User: Which surface does this nanobody cover on HPr, the bacterial phosphocarrier protein?

Target: MRCVDLRIVNKLGLHARASSKFIQVARQFRCNIEIGVRDGELVDAKGILNLLTLAAGKGTVLTLRVNGEDEEDALEALKSIIADRFGEAE

Starting nanobody: QVQLVESGGGLVQPGGSLRLSCAASGISIDIIMAGWYRQAPGKQRELVARSVGPSYTSYADSVKGRFTISRDNDKSTVYLQMNSLKPEDTAVYYCNILGRSRSSGSYAKSWGQGTQVTVSS

Predicted structure:
């Protein structure tokens, strides 16, 4: 099991398109993936409504928890998409 | 065990193009995640392009608009199309694939041996 804090760095944050890209990546992995604002409740990160409800803006620190056989690969992929600003120019 | 066979490297003039291929051999896999990395002499290996699932791709800023990662999942193969090549693209290029065996469902993760790309006049 891995639990890490990651900062949202794209200008628009976890808006609909960014959340959709996050989900597309997260669903490639079999492990449990949970996400929440730091100090908040963790929810299933493979559910689009859960991500949209976070409404996480630029600079928000999220806690990401991964648990399963492919947890390290899932973590690598999700860190990468966040650092890439979900493919947005800003 | 899965082995990755890289091909398509070589010597090319600035402004030229190359297409790298990375094919899984030994078993048929569904590709979950693939990446192309490069390492120039004296530098750390860096991620150049990544593909996750059927639709997400990302690129290092230095190659955006010039390089395209793609996949043929039926052939268990990943490609890197490199256009408008520059001398600073000179490096050994490595592929890394995370896949699941179609026959067993077991995960397989492997690195290619590397292929040299040299961009020089």
């Amino acid at each position: 099991m891995r639990c890490v804090d990651l900062r949202i760095v794209n200008k628009l944050g976890l808006h609909a398109r960014a959340s959709s890209k996050f989900i597309q990546v997260a669903r490639q992995f079999r492990c449990n993936i949970e996400i929440g604002v730091r100090d908040g409740e963790l929810v299933d990160a493979k559910g689009i409504l859960n991500l949209l409800t976070l409404a996480a803006g630029k600079g928000t620190v999220l806690t990401l928890r991964v648990n399963g056989e492919d947890e390290e690969d899932a973590l690598e992929a999700l860190k990468s998409i966040i650092a890439d600003r979900f493919g947005e120019a800003e | 065990q899965v082995q990755l066979v890289e091909s398509g490297g070589g010597l090319v003039q600035p402004g030229g193009s190359l297409r790298l291929s990375c094919a899984a051999s030994g078993i048929s896999i569904d590709i979950i995640m693939a990446g192309w990395y490069r390492q120039a002499p004296g530098k750390q290996r860096e991620l150049v392009a990544r593909s996750v699932g059927p639709s997400y791709t990302s690129y290092a800023d230095s190659v955006k608009g010039r390089f395209t990662i793609s996949r043929d999942n039926d052939k268990s193969t990943v490609y890197l199309q490199m256009n408008s090549l520059k001398p600073e693209d000179t490096a050994v290029y490595y592929c890394n694939i995370l896949g699941r065996s179609r026959s067993s469902g077991s995960y397989a993760k492997s690195w290619g041996q590397g292929t040299q790309v040299t961009v020089s006049s």

Model: It covers two helices, one running through Lys21, Val25 and Gln28, the other through Asp73, Glu76, Ala77, Ser80, Ile81 and Asp84. Neighbouring HPr loops add Phe29, Arg30, Glu69 and Asp70. Nanobody numbering is sequential. All structures and outcomes here come from computation, not from measurement.

User: What do the nanobody edits I32A, Y56V and S58K do to the starting design?

Model: They are predicted to destabilize the complex greatly. Originally, Ile32 rests against HPr's Gln28 and Phe29, while Tyr56 covers its Lys21, Val25 and Ile81 and hydrogen-bonds to its Asp84. Smaller side chains may leave gaps, but the variant has no reliable placement to inspect. The start remains the incumbent, the best design so far.

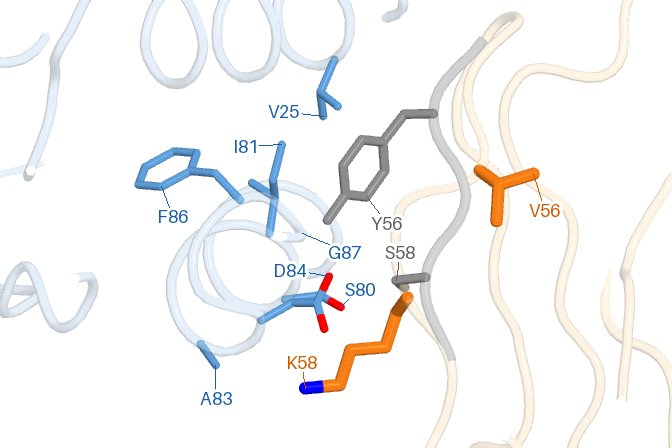
Y56V and S58K overlaid on the earlier pose near target Val25, Ile81 and Asp84, with old side chains gray, new ones orange and target residues blue. Here and below, any dashes link polar atoms that lie close in one sampled model; the description keeps to bonds found in a majority of the models.

User: How about Y56F, L98F and R100D?

Model: Predicted binding is sharply reduced. Phe56 lacks the hydroxyl that bonded to target Asp84, and the binder's Tyr107 and Lys109 lose links to target Asp70 and Glu76. These losses apparently outweigh Phe98's wider contact and a new salt bridge from Asp100 to HPr's Arg30.

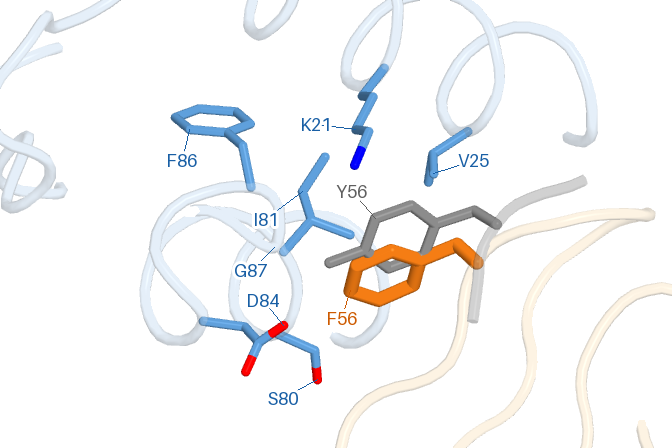
Y56F beside target Val25, Ser80, Ile81 and Asp84.

User: What happens with S55M, S58V and L98F?

Model: This set is expected to enhance affinity, and it becomes the incumbent. In CDR3, Leu98 touched only target Asp73, whereas the broad Phe98 ring also reaches Phe29 and Asp70. In CDR2, Val58 stays against target Asp84, and Met55 gives up a hydrogen bond to target Gln24. The ring is a plausible contributor, though its effect is not isolated.

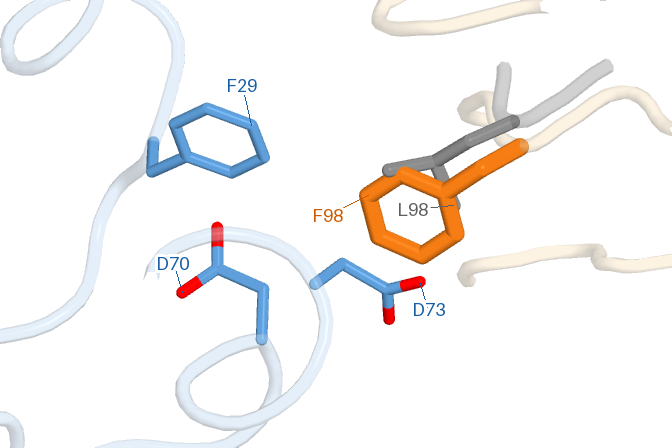
L98F with target Phe29, Asp70 and Asp73.

User: And M33L, R50H and Y56F on that design?

Model: They are expected to hurt. His50 hydrogen-bonds to HPr's Glu76 and Ser80 but lacks arginine's salt bridge, and Leu33 no longer reaches target Asp73. Phe56 forfeits the incumbent's hydrogen bonds to target Asp84 and the Gly87 backbone, suggesting that a ring alone is not enough there.

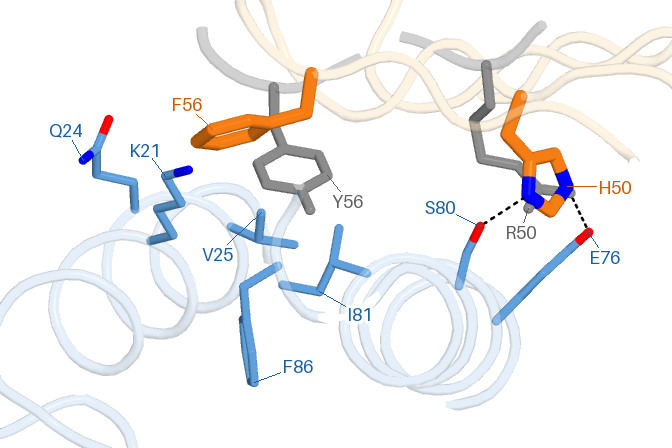
Y56F and R50H near target Lys21, Val25, Glu76 and Ser80.

User: Where do Y56S, Y107R and K109R lead?

Model: To a large drop in predicted binding. Ser56 still bonds to target Asp84 but retains little of tyrosine's packing, so a hydroxyl alone seems insufficient too. Arg107 leaves HPr's Glu69 and Asp70 and sits near its Arg30, a like charge. Arg109 preserves lysine's salt bridges.

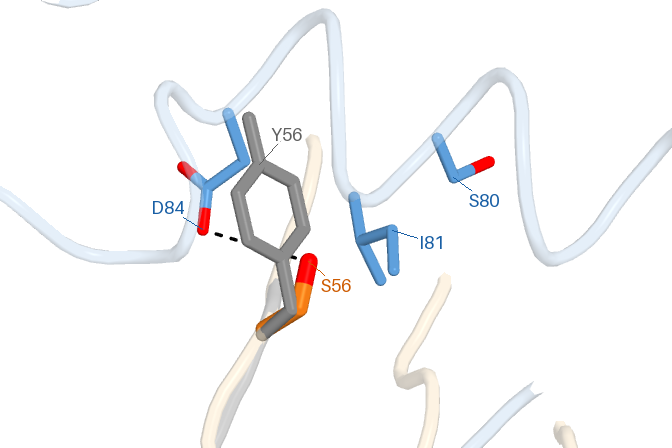
Y56S by target Ser80, Ile81 and Asp84, with the old binder overlaid on the new pose.

User: What of M33K, V52A and K109S?

Model: The trio is expected to hurt badly, and no dependable pose emerges. In the incumbent, Met33 and Val52 both touch target Ala77, and Lys109 pairs with target Asp73 and Glu76. Burying a charge, shrinking a hydrophobic group and removing salt bridges could each contribute.

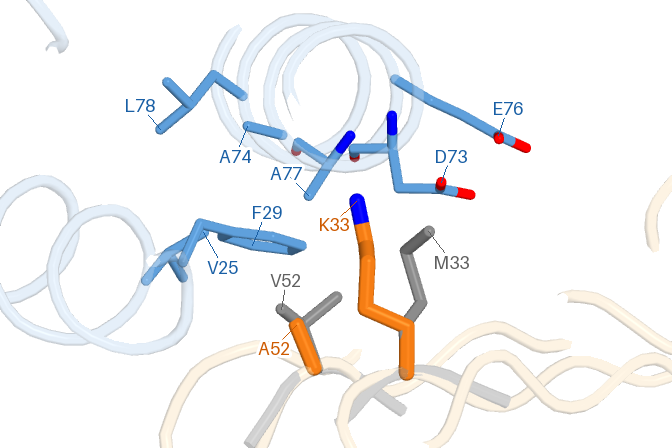
M33K and V52A overlaid on the earlier pose near target Val25, Phe29 and Ala77.

User: How do V58D, F98L and S101I fare?

Model: Predicted binding is greatly reduced, and the nanobody sits differently. Leu98 meets target Ala77 instead of the ring's three partners. Asp58 loses contact with target Asp84, perhaps through repulsion between the acids. Position 101 makes no lasting contact before or after.

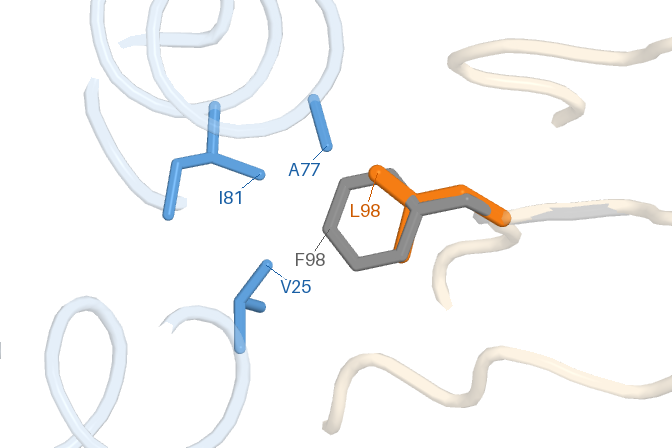
F98L near target Val25, Ala77 and Ile81, with the old binder overlaid on the new pose.

User: What comes of G53S, V58L and R100G?

Model: Predicted binding is improved, making this the incumbent. The longer Leu58 spans target Ser80 as well as Asp84, and Gly100 removes a positive charge beside target Arg30, probably easing repulsion. Ser53 only grazes target Gln28, as glycine did. The backbones of binder Val52 and Gly105 gain hydrogen bonds to HPr's Gln28 and Arg30, respectively. The credit cannot be divided among the edits.

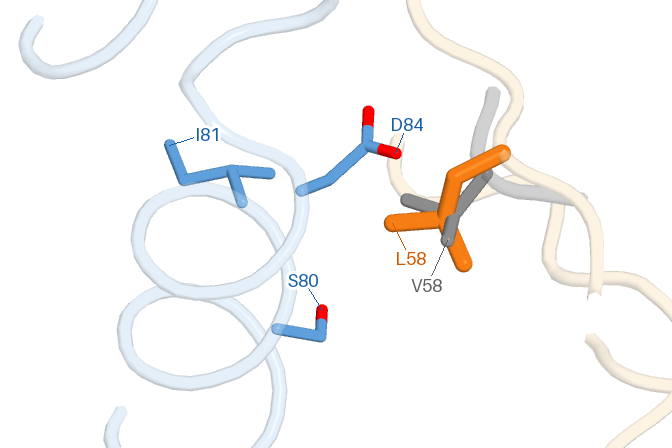
V58L beside target Ser80, Ile81 and Asp84.

User: Suppose that design takes R50I, L58T and K109R?

Model: A severe loss of affinity is expected, with no trustworthy pose. Isoleucine cannot replace Arg50's salt bridge to target Glu76, and threonine has less reach than Leu58. Those look likelier causes than Arg109, which keeps its charge.

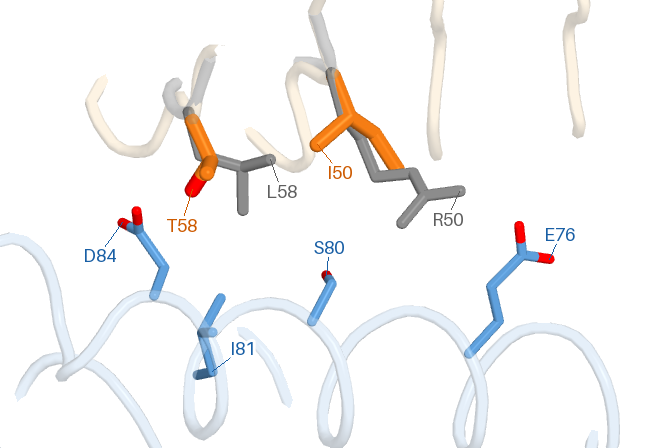
L58T and R50I overlaid on the earlier pose near target Glu76, Ser80 and Asp84.

User: What is the outcome for I32L, Y56S and F98L?

Model: The complex is predicted to be strongly destabilized, and the binder's position is uncertain. Two rings disappear together: Tyr56 from around target Ile81 and Phe86, and Phe98 from target Phe29. That probably matters more than reshaping Ile32.

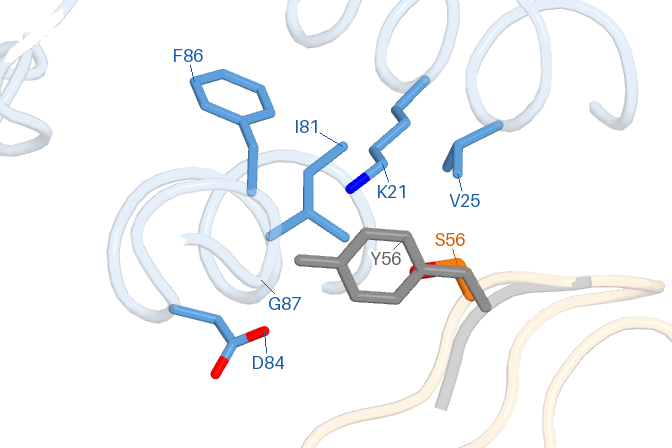
Y56S overlaid on the earlier pose near target Ile81, Asp84 and Phe86.

User: And Y56Q, F98Y and Y107I?

Model: These are expected to reduce affinity substantially. Gln56 keeps only target Ile81 among tyrosine's partners. Ile107 preserves packing but cannot hydrogen-bond to HPr's Arg30 and Asp70. Tyr98 retains the ring's contacts and adds a bond to target Asp70, so the other two edits are the stronger suspects.

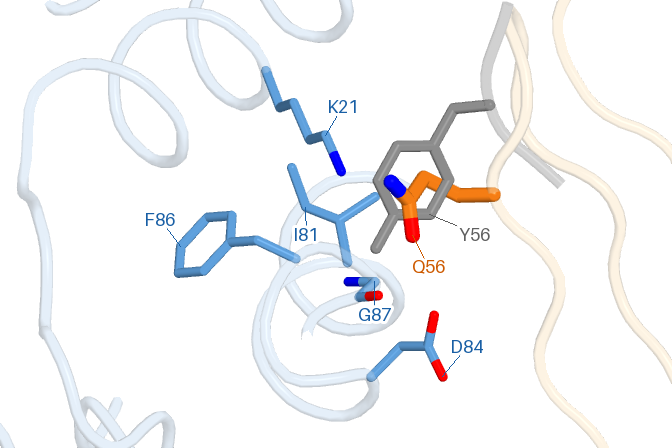
Y56Q with target Lys21, Ile81, Asp84 and Phe86.

User: What follows from S53G, L58N and F98L?

Model: Predicted binding is much reduced. Asn58 merely brushes target Ser80 and Asp84, Leu98 falls short of target Asp70, and binder Val52 loses its hold on target Gln28 and Ile81. The fit appears to loosen in several places at once.

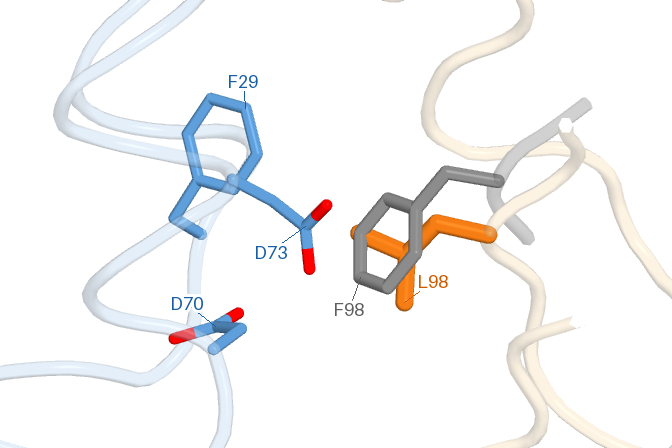
F98L beside target Phe29, Asp70 and Asp73.

User: How does the design take V52S, F98N and Y107A?

Model: They are expected to hurt considerably, and no convincing complex forms in the model. Val52 normally nestles among HPr's Val25, Ala77 and Ile81, a hydrophobic patch that probably suits serine poorly. Both CDR3 rings are removed as well.

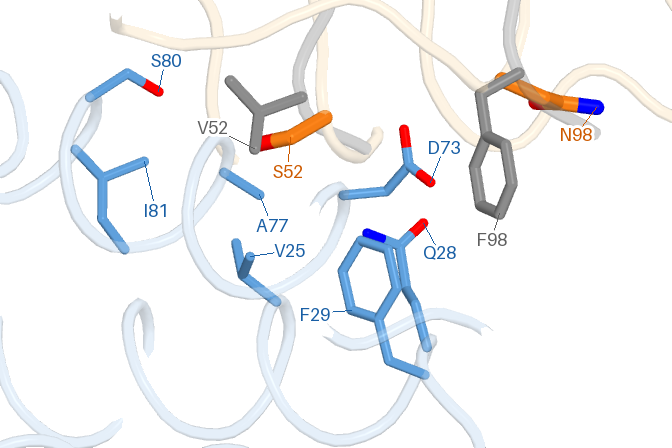
V52S and F98N overlaid on the earlier pose near target Val25, Phe29 and Ala77.

User: What about V52A, F98L and S104T?

Model: Predicted binding is reduced, and the pose changes. Ala52 leaves the hydrophobic patch for target Glu76, while Leu98 moves to target Gln28 and Phe29. Position 104 has no persistent contact either way, so lost bulk at the other two positions is the likelier cause.

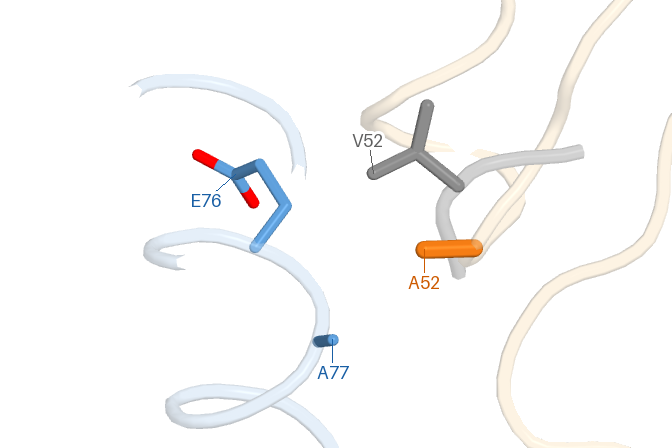
V52A by target Glu76 and Ala77, with the old binder overlaid on the new pose.

User: And M55S, L58G and F98L?

Model: This combination is predicted to destabilize the complex markedly. Gly58 has no side chain to cover target Ser80 and Asp84, and Leu98 again misses target Asp70. Position 55 hardly meets target Gln24 in either form. A new salt bridge from binder Lys64 to target Asp84 apparently cannot compensate.

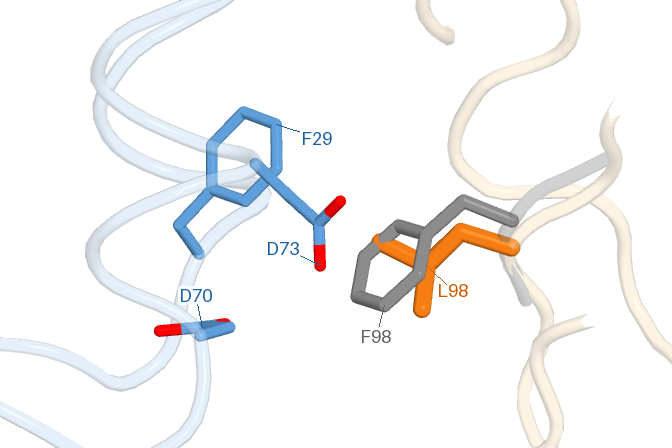
F98L among target Phe29, Asp70 and Asp73.

User: What do I32T, G105R and Y107F bring?

Model: Expected affinity falls steeply. Phe107 holds none of tyrosine's contacts, hinting that the hydroxyl helps seat the ring. Arg105 gains a salt bridge to target Glu69 but loses glycine's backbone bond to target Arg30. Thr32 keeps target Phe29 and lets go of Gln28.

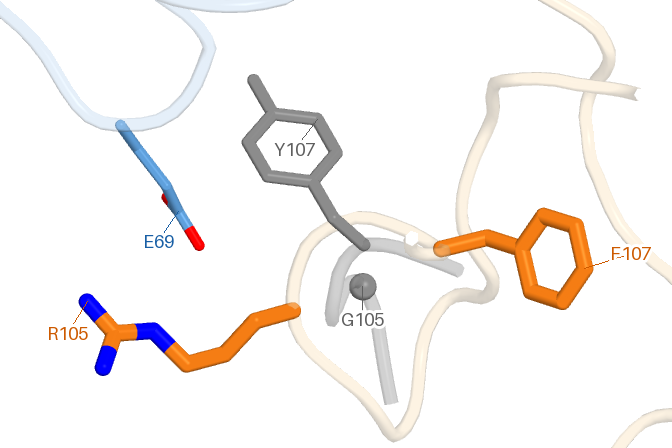
Y107F and G105R near target Glu69, with the old binder overlaid on the new pose.

User: How do I32T, R50V and Y107R turn out?

Model: They are expected to hurt greatly, leaving the pose unresolved. Val50 cannot form a salt bridge with target Glu76, and Arg107 would put positive charge near target Arg30. Both explanations rest on the incumbent's structure.

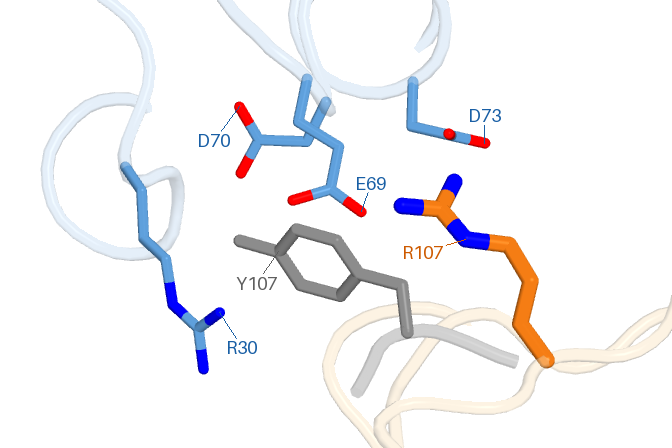
Y107R overlaid on the earlier pose near target Arg30, Glu69 and Asp70.

User: Which design comes out best overall?

Model: The incumbent from the trial with G53S, V58L and R100G. It differs from the start by G53S, S55M, S58L, L98F and R100G, and its predicted binding is improved, with a confidently modelled interface.

Final nanobody: QVQLVESGGGLVQPGGSLRLSCAASGISIDIIMAGWYRQAPGKQRELVARSVSPMYTLYADSVKGRFTISRDNDKSTVYLQMNSLKPEDTAVYYCNIFGGSRSSGSYAKSWGQGTQVTVSS

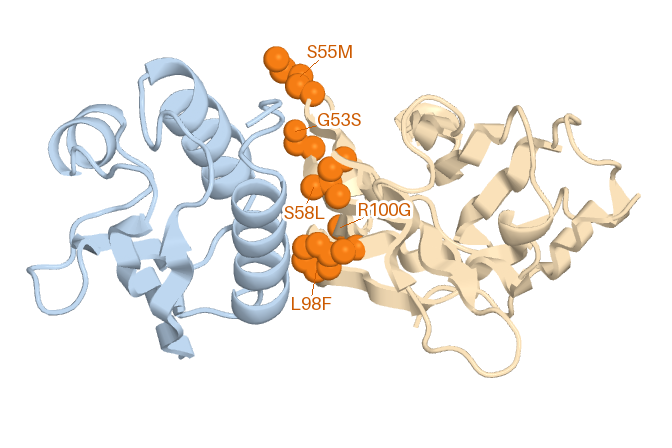
The whole final complex, with the target pale blue, the binder pale orange and side chains that differ from the start as orange spheres.

User: What does this target want from a binder?

Model: The predictions favor hydrophobic packing backed by polar anchors, although the grouped edits make each preference an inference.

Tyrosine suits binder position 56, packing against HPr's Lys21, Ile81 and Phe86 while bonding to its Asp84 and Gly87 backbone. It also suits 107, bonding to target Arg30 and Asp70. Position 98 favors a ring over target Phe29, Asp70 and Asp73. Ile32, Met33, Val52 and Leu58 supply nonpolar bulk along the helices. Arg50 and Lys109 answer target Glu76, with Lys109 also reaching Asp73, and the backbone of Gly105 holds target Arg30.

The predictions argue against stripping either tyrosine of its ring or hydroxyl, shrinking the packing residues, or removing those positive charges. They also suggest avoiding positive charge beside HPr's Arg30 and negative charge beside its Asp84.